# Shaping a minibinder against a hydrogenase maturation protease

The target is a bacterial hydrogenase maturation protease, an enzyme that trims a hydrogenase subunit during assembly. The site on it combines an exposed strand, an acidic patch and a largely hydrophobic surface bordered by loops.

Target sequence: MILTVKSLIKNLNKNKILFYGYGNPGRQDDGLGVFFIDELIKYIKKNRLKNIYFDTNYQLNIEDALEISKYDSVIFIDAAKKIKKSFNFKKIKPLEINFYTTHNMLPENILFLCIKLYDKKPDAYLLTIKGYKWGVNEKPTEKALKNLKNALIYIKKLIKILYK

Starting minibinder, 80 residues: HYRRRGPNPTEEEARRVTANVVSALKHLIRKAKASGSPEALLEVIQLAAIALQIRLNQGFITPAQKADDAQELKDEVLKN

This is the structural model for those sequences.
């Protein structure tokens, strides 16, 4: 985790970074990636930070391969039910697409397509935030919101270090 | 720059994605043909089939549009 952070730190003042949160905000904790982006935008605007960009979507799609090719680094943010920690942050590697990925693409698949179709390899990372319930038109659980806050604190510290 | 996208693409988004993906696949077909490797060409053809199916499943193209895109890519494979 710290070595992953150090690779980001090298050139943030000269590098473009995309934060891409995805999920369905109408399905309770599935919205954590989108909610994360909403909160991070407030922090970035308040602190007038440059070279930080944002995107959200319900799910990943092929268009995202072209979009991420425009950046030096990409952090994907999603909800996960089966992680043990409040959140997890890791560098990802490309994963080849196949017929079984046609319904549910992973950030690793988007990175694979970015490399294969557009000959670009941004440094790509996945932030997963632990969620608990996926009810239709329900508010996120209090536990998930606590995990979101913990992930935000971590990322804000990272950004602060990268801009020093 | 901030984009918030719903579960279904707009028509403009669909057209833009179509142009970008098909163009990239045509480039890969040309590159594979230039390499002289039948294996490389087969890999690109398989990638193209999967990519078009993803586009269909994600709502970027209709079945008729998928057939048109597939034909455009077939034409690129067969072109000398």
């Amino acid at each position: 985790m710290i070595l992953t952070v150090k690779s980001l730190i090298k050139n943030l003042n000269k590098n473009k970074i995309l934060f891409y949160g995805y999920g369905n905000p109408g399905r309770q904790d599935d919205g954590l990636g989108v909610f994360f982006i909403d909160e991070l935008i407030k922090y970035i605007k308040k602190n007038r930070l440059k070279n930080i960009y944002f995107d959200t979507n319900y799910q990943l799609n092929i268009e995202d391969a072209l979009e991420i090719s425009k950046y030096d680094s990409v952090i994907f943010i999603d909800a996960a039910k089966k992680i043990k920690k409040s959140f997890n942050f890791k560098k990802i590697k490309p994963l080849e697409i196949n017929f079984y990925t046609t319904h549910n693409m992973l950030p690793e698949n988007i990175l694979f397509l970015c490399i294969k179709l557009y000959d670009k390899k941004p440094d790509a990372y996945l932030l997963t935030i632990k969620g608990y319930k996926w009810g239709v038109n329900e508010k996120p659980t209090e536990k998930a919101l606590k995990n979101l806050k913990n992930a935000l604190i971590y990322i804000k510290k990272l950004i602060k270090i990268l801009y020093k | 720059h901030y984009r918030r996208r719903g579960p279904n693409p707009t028509e403009e988004e669909a057209r833009r994605v179509t142009a970008n993906v098909v163009s990239a696949l045509k480039h890969l077909i040309r590159k594979a043909k230039a390499s002289g490797s039948p294996e490389a060409l087969l890999e690109v053809i398989q990638l193209a089939a999967i990519a078009l199916q993803i586009r269909l499943n994600q709502g970027f193209i209709t079945p008729a549009q998928k057939a048109d895109d597939a034909q455009e890519l077939k034409d690129e494979v067969l072109k000398n």

The binder's N-terminal loop follows the target strand around F54 and reaches the acidic D55, E63, D64 and E67. Two binder helices cover the target surface around I62, I97 and L117.

Every structure and outcome here comes from prediction rather than measurement. Each round mutates the incumbent, the best design so far, and mutations carry forward only when the variant replaces it.

## The helices and the surface around target I62

Round 1 makes R16L, I54Y and Q58M, and the variant is predicted to associate far less readily than the incumbent. It has no reliable pose. Binder R16 has no lasting contact to give up, but I54 nestles against target I62, T102 and M105, and binder Q58 hydrogen-bonds to the backbone of target L60 and I62. Tyrosine may crowd the first spot, and methionine cannot reproduce those bonds.

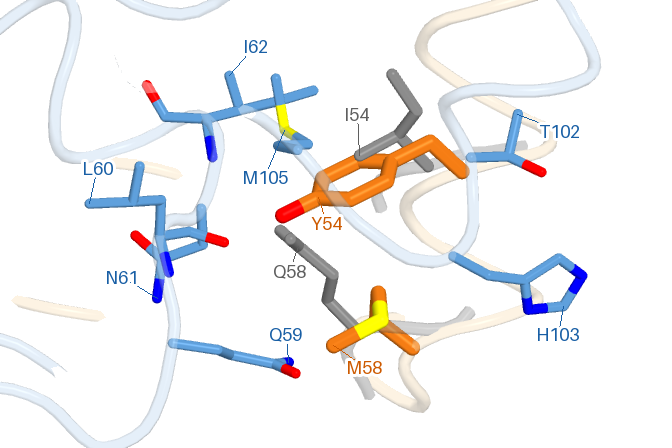
I54Y and Q58M overlaid on the earlier pose near target L60, I62 and M105, with old side chains gray, new ones orange and target residues blue. In every panel, a dashed line is a polar contact in that particular model; the description keeps to bonds found in a majority of the models.

Round 2 brings L28I and I54K. With these present, the binder's hold is expected to loosen sharply, and its placement becomes uncertain. Binder L28 originally leans on target L117. Isoleucine keeps that hydrophobic character, while lysine puts a probably costly charge beside target I62 and M105.

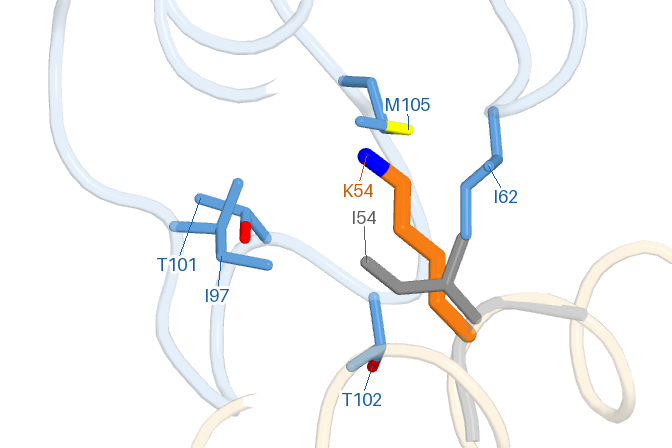
I54K overlaid on the earlier pose, beside target I62, T102 and M105.

As a result of N20G, A51K and Q58S in round 3, much predicted affinity is lost. No dependable pose emerges. Glycine removes the binder side chain resting on target L66, lysine adds bulk where A51 grazes target I62, and serine may be too short for glutamine's backbone bonds.

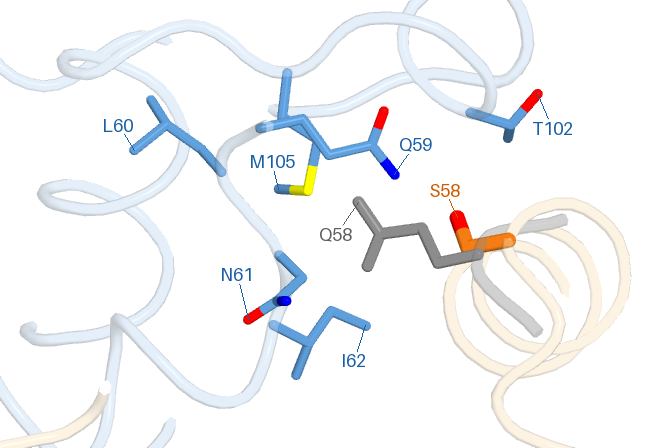
Q58S overlaid on the earlier pose, beside target L60, N61 and I62.

Round 4's variant, with G6Y, N57F and Q58M, is modelled as associating much less readily. It cannot be placed with confidence. In the incumbent, G6 brushes target N57 and Y58, and the binder's own N57 hydrogen-bonds to target T102. Replacing both binder amides plausibly strips helix 2 of its polar anchors.

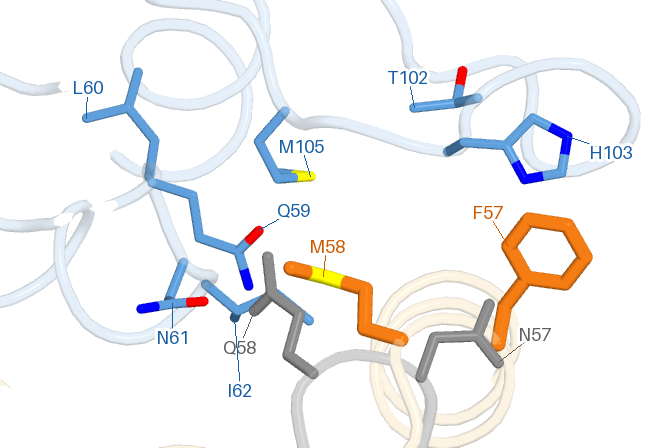
Q58M and N57F near target N61, T102 and H103.

Round 5 pairs V21T with L47Y, and the predicted hold loosens greatly. Binder V21 normally meets target I62, and binder L47 meets target I97. Added polarity or bulk may spoil these greasy contacts, though there is no trustworthy pose to check.

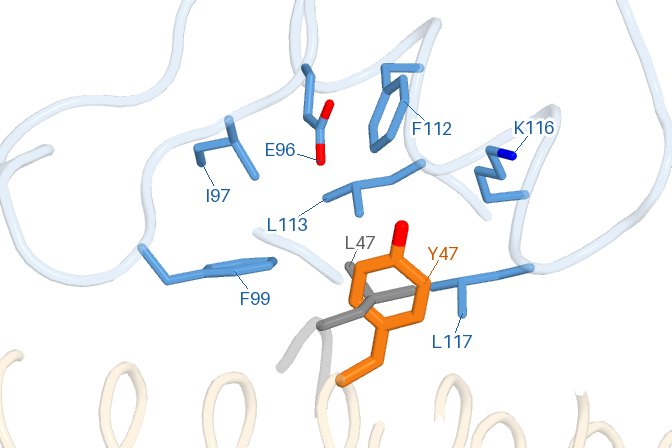
L47Y among target I97, L113, K116 and L117.

## The N-terminal loop and the flanks of helix 2

With R3K and R5E in round 6, predicted affinity is roughly unchanged, and the incumbent stays. Binder K3 keeps the salt bridge to target E67 but not those to D55 and E63, while E5 gives up all of arginine's steady contacts. The neighbouring binder R4 steps in, bonding to target Y20, D55 and E63, which may explain why a charge reversal is tolerated.

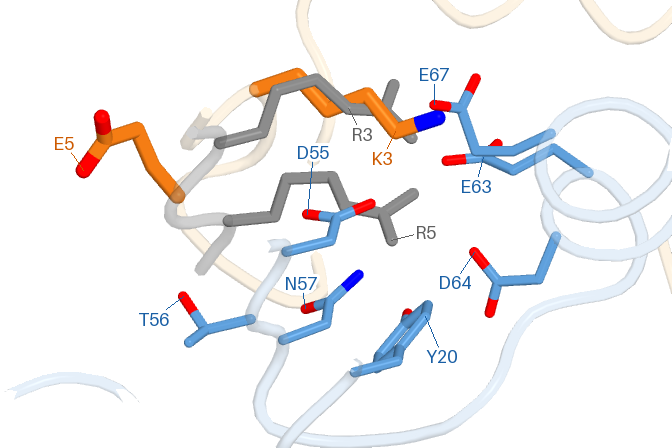
R3K and R5E near target Y20, D55, E63 and E67.

Round 7 introduces Y2E and Q58V, giving a variant expected to associate far less readily. No convincing pose remains. Binder Y2 had lain against target I37, I41, F54 and T56, a mostly nonpolar setting that probably suits glutamate poorly. Valine also lacks glutamine's hydrogen-bonding amide.

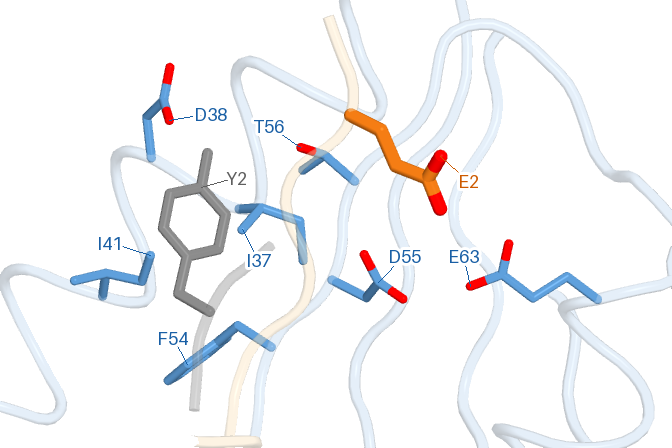
Y2E overlaid on the earlier pose, near target I37, I41 and F54.

Round 8 makes R3L, I50L and F60Y. With these in place, the predicted hold tightens, and the variant becomes the incumbent. Binder L3 loses arginine's salt bridges but pairs its backbone with target F54 as well as T56. Binder L50 adds target F99 to its contacts with I97 and N98. New hydrogen bonds join binder Y60 to target N61 and binder N57 to target H103. Any of these could contribute.

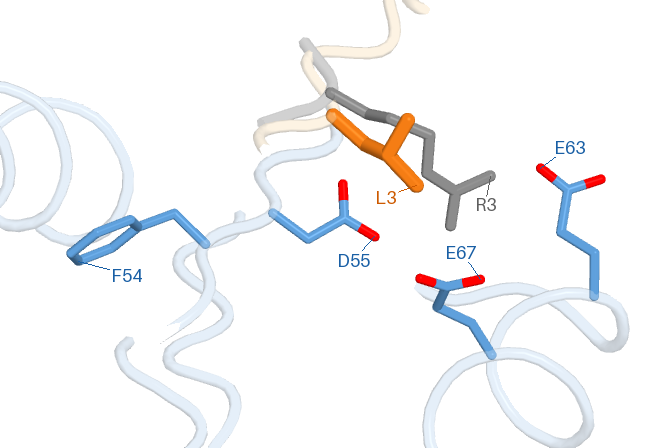
R3L beside target F54, D55, E63 and E67.

Round 9's L50V, I54N and Q58S cost a great deal of predicted affinity and leave the pose unresolved. Valine may fall short of target I97, N98 and F99, asparagine brings polarity to target I62 and M105, and serine may miss the backbone of target L60.

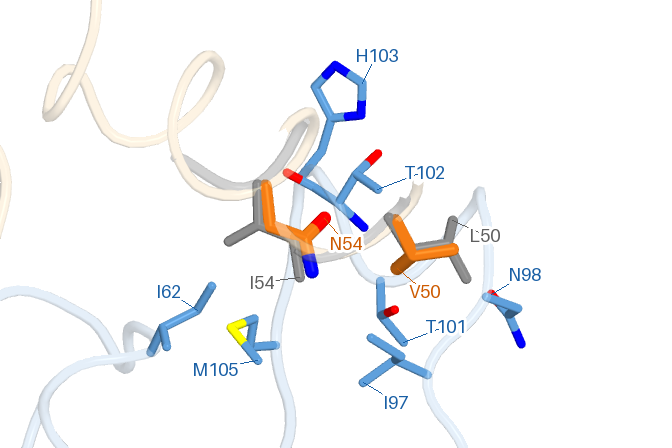
I54N and L50V overlaid on the earlier pose, near target I62, I97 and M105.

In round 10, the L28E and E43H variant is predicted to associate much less readily. It finds no clear placement. In the incumbent, L28 touches target K116 and binder E43 forms a salt bridge with it. Histidine probably forfeits that bridge, and the new glutamate may sit poorly near hydrophobic target L117.

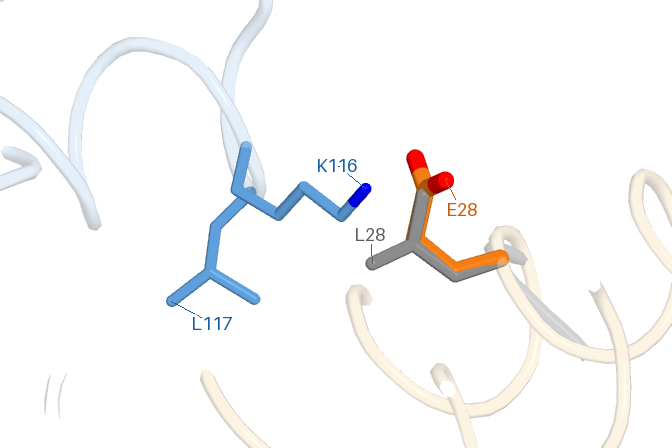
L28E overlaid on the earlier pose, beside target K116 and L117.

Once round 11 installs L47M and Q58M, the modelled hold loosens severely, again without a credible pose. Methionine could in principle mimic binder L47 against target I97 and K116. It cannot donate binder Q58's hydrogen bond to target L60, which makes that change a suspect, though an unproven one.

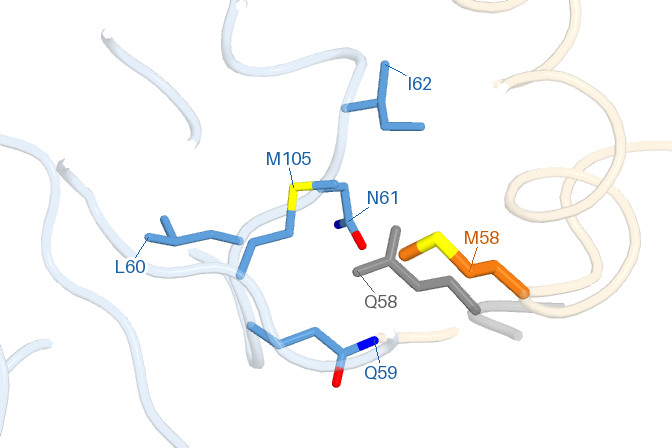
Q58M beside target L60, N61 and I62.

As a result of L3M and L50K in round 12, computed affinity falls steeply. Binder M3 keeps the backbone bond to target F54 but loses the one to T56. Binder K50 gains a salt bridge to target E96 while still lying against I97 and F99. The bridge may not repay the cost of a charge on this greasy surface.

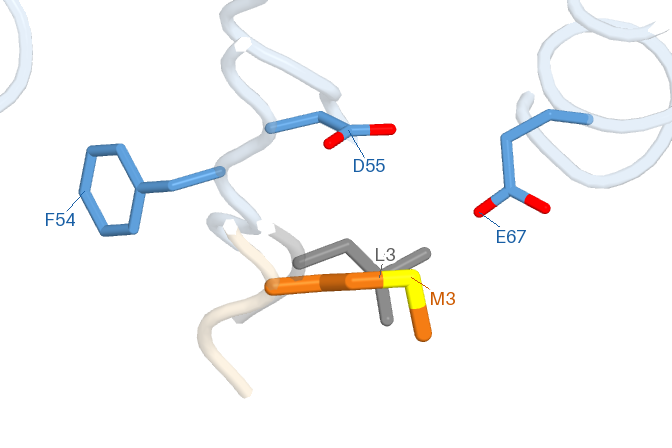
L3M beside target F54, D55 and E67.

Round 13 combines L3R and R55L. The variant is predicted to associate far more readily and becomes the incumbent. The restored binder R3 regains its salt bridge to target E67. Binder L55 touches target I62 just as arginine did, but an uncharged side chain plausibly suits that neighbour better. Helix contacts also adjust, with binder L47 moving from target I97 to L117. Neither mutation is tested alone, so the credit belongs to the pair.

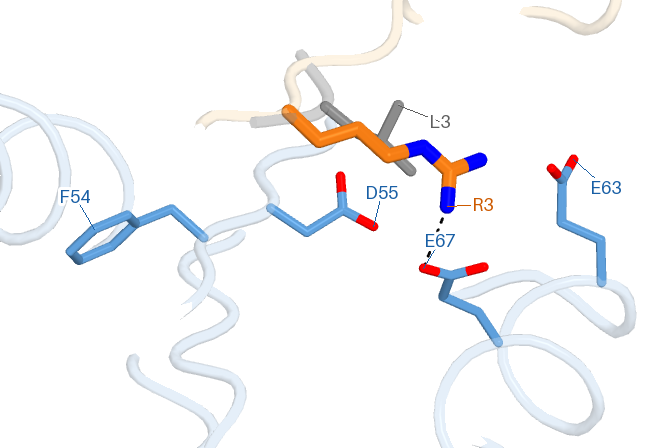
L3R beside target F54, D55, E63 and E67.

## Around target E63 and the edges of the site

Round 14 makes V17H and A51N, and the binder's hold is expected to loosen greatly. Binder H17 adds a hydrogen bond to target E63, which valine simply touched, and binder N51 bonds to the backbone of target I62, which alanine only skimmed. However, the pose shifts, parting binder N20 from target L66 and binder A24 from target Y118. The new bonds may come at the expense of overall fit.

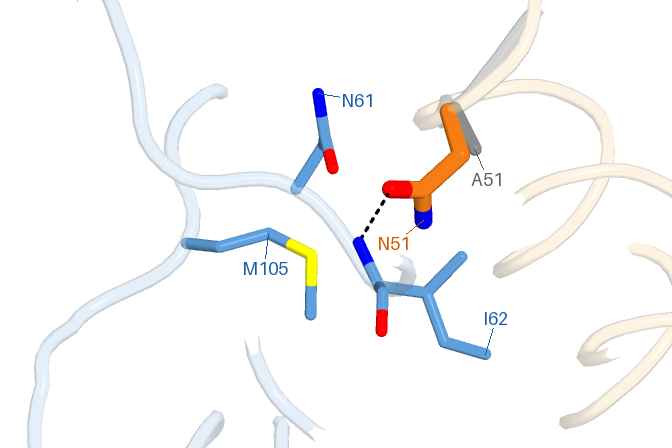
A51N near target N61, I62 and M105, with the old binder overlaid on the new pose.

Through R4K, P7I and L47E in round 15, predicted affinity is lost. Binder K4 drops arginine's salt bridge to target D38 and hydrogen bond to T56, while binder I7 keeps proline's contact with target Y58. Binder E47 trades contact with target L117 for a salt bridge to K116, but also approaches target E96, which probably repels it.

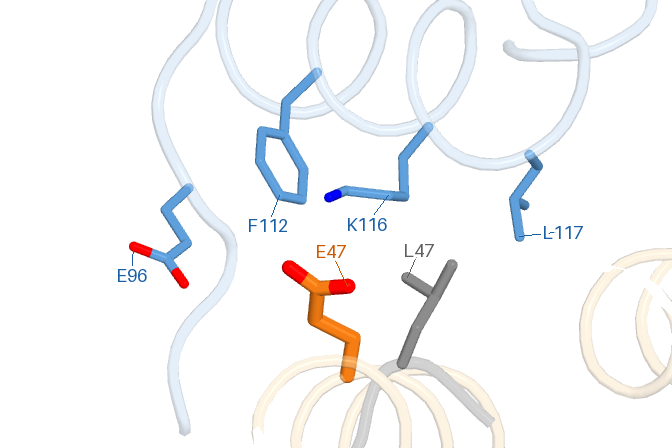
L47E among target E96, F112, K116 and L117.

Round 16's variant, with R5F, I54W and L55I, is computed to associate far less readily. Binder F5 finds new neighbours, including target P25, V34 and Y58, but abandons arginine's bonds to Y20, D55, E63 and D64. Binder W54 adds target I97 to its contacts, and binder I55 stays on target I62. Binder Q58 loses its bond to target L60, perhaps because tryptophan crowds the region.

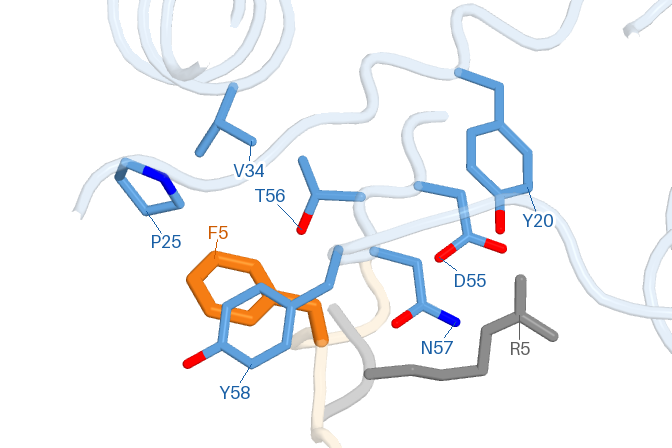
R5F near target Y20, P25, V34, D55 and Y58.

With L25Y, A51G and Y60M in round 17, the predicted hold loosens sharply. Binder Y25 still meets target L117, and binder G51, like alanine, only grazes target I62. Binder M60 loses tyrosine's close fit against target N61, I62 and E63, along with the hydrogen bond to E63. That loss may matter, and glycine may also destabilize helix 2.

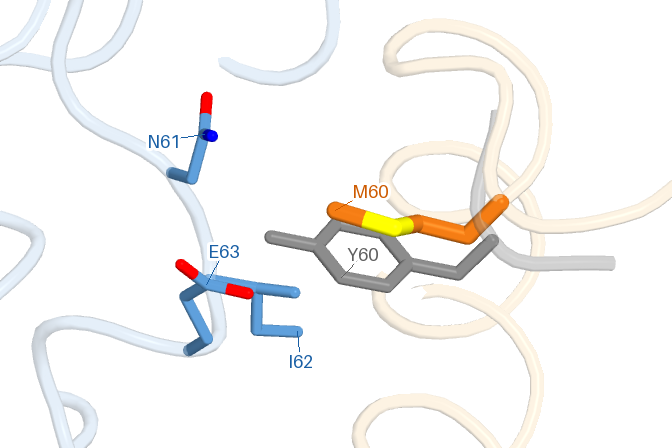
Y60M beside target N61, I62 and E63.

## The whole interface

The best design comes from round 13 and differs from the start by I50L, R55L and F60Y, with position 3 back to arginine. It is predicted to bind far better than the start, through a confidently modelled interface.

Final sequence: HYRRRGPNPTEEEARRVTANVVSALKHLIRKAKASGSPEALLEVIQLAALALQILLNQGYITPAQKADDAQELKDEVLKN

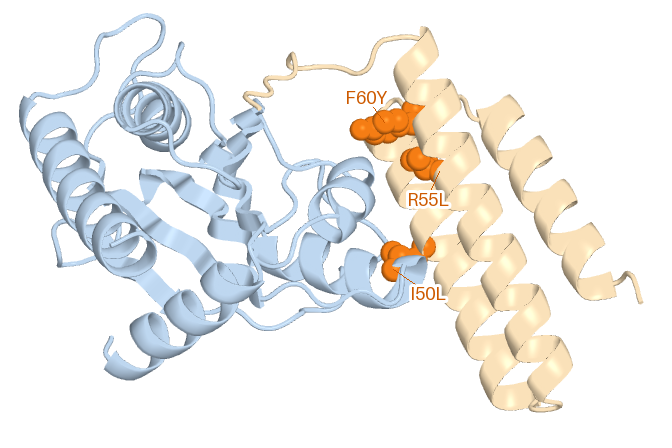
The final complex, with the target pale blue, the binder pale orange and side chains that differ from the start as orange spheres.

Because every round changes several residues, individual preferences remain inferences. Around target I62, the predictions favor aliphatic binder residues: V21, I54 and L55, with a small alanine at 51. Binder L47 and L50 extend this hydrophobic face toward target L117, I97 and F99.

They also favor well-placed polar groups. Binder Q58 reaches the backbone of target L60 and I62, binder Y60 bonds to target E63, and binder E43 pairs with target K116. In the binder's N-terminal loop, aromatic Y2 covers target I41 and F54, while arginines at 3 to 5 meet the target's acidic residues, with some room to exchange roles.

The predictions argue against replacing binder Q58, putting aromatic or polar side chains at 54, or adding charge to the hydrophobic face, even when it brings a new salt bridge.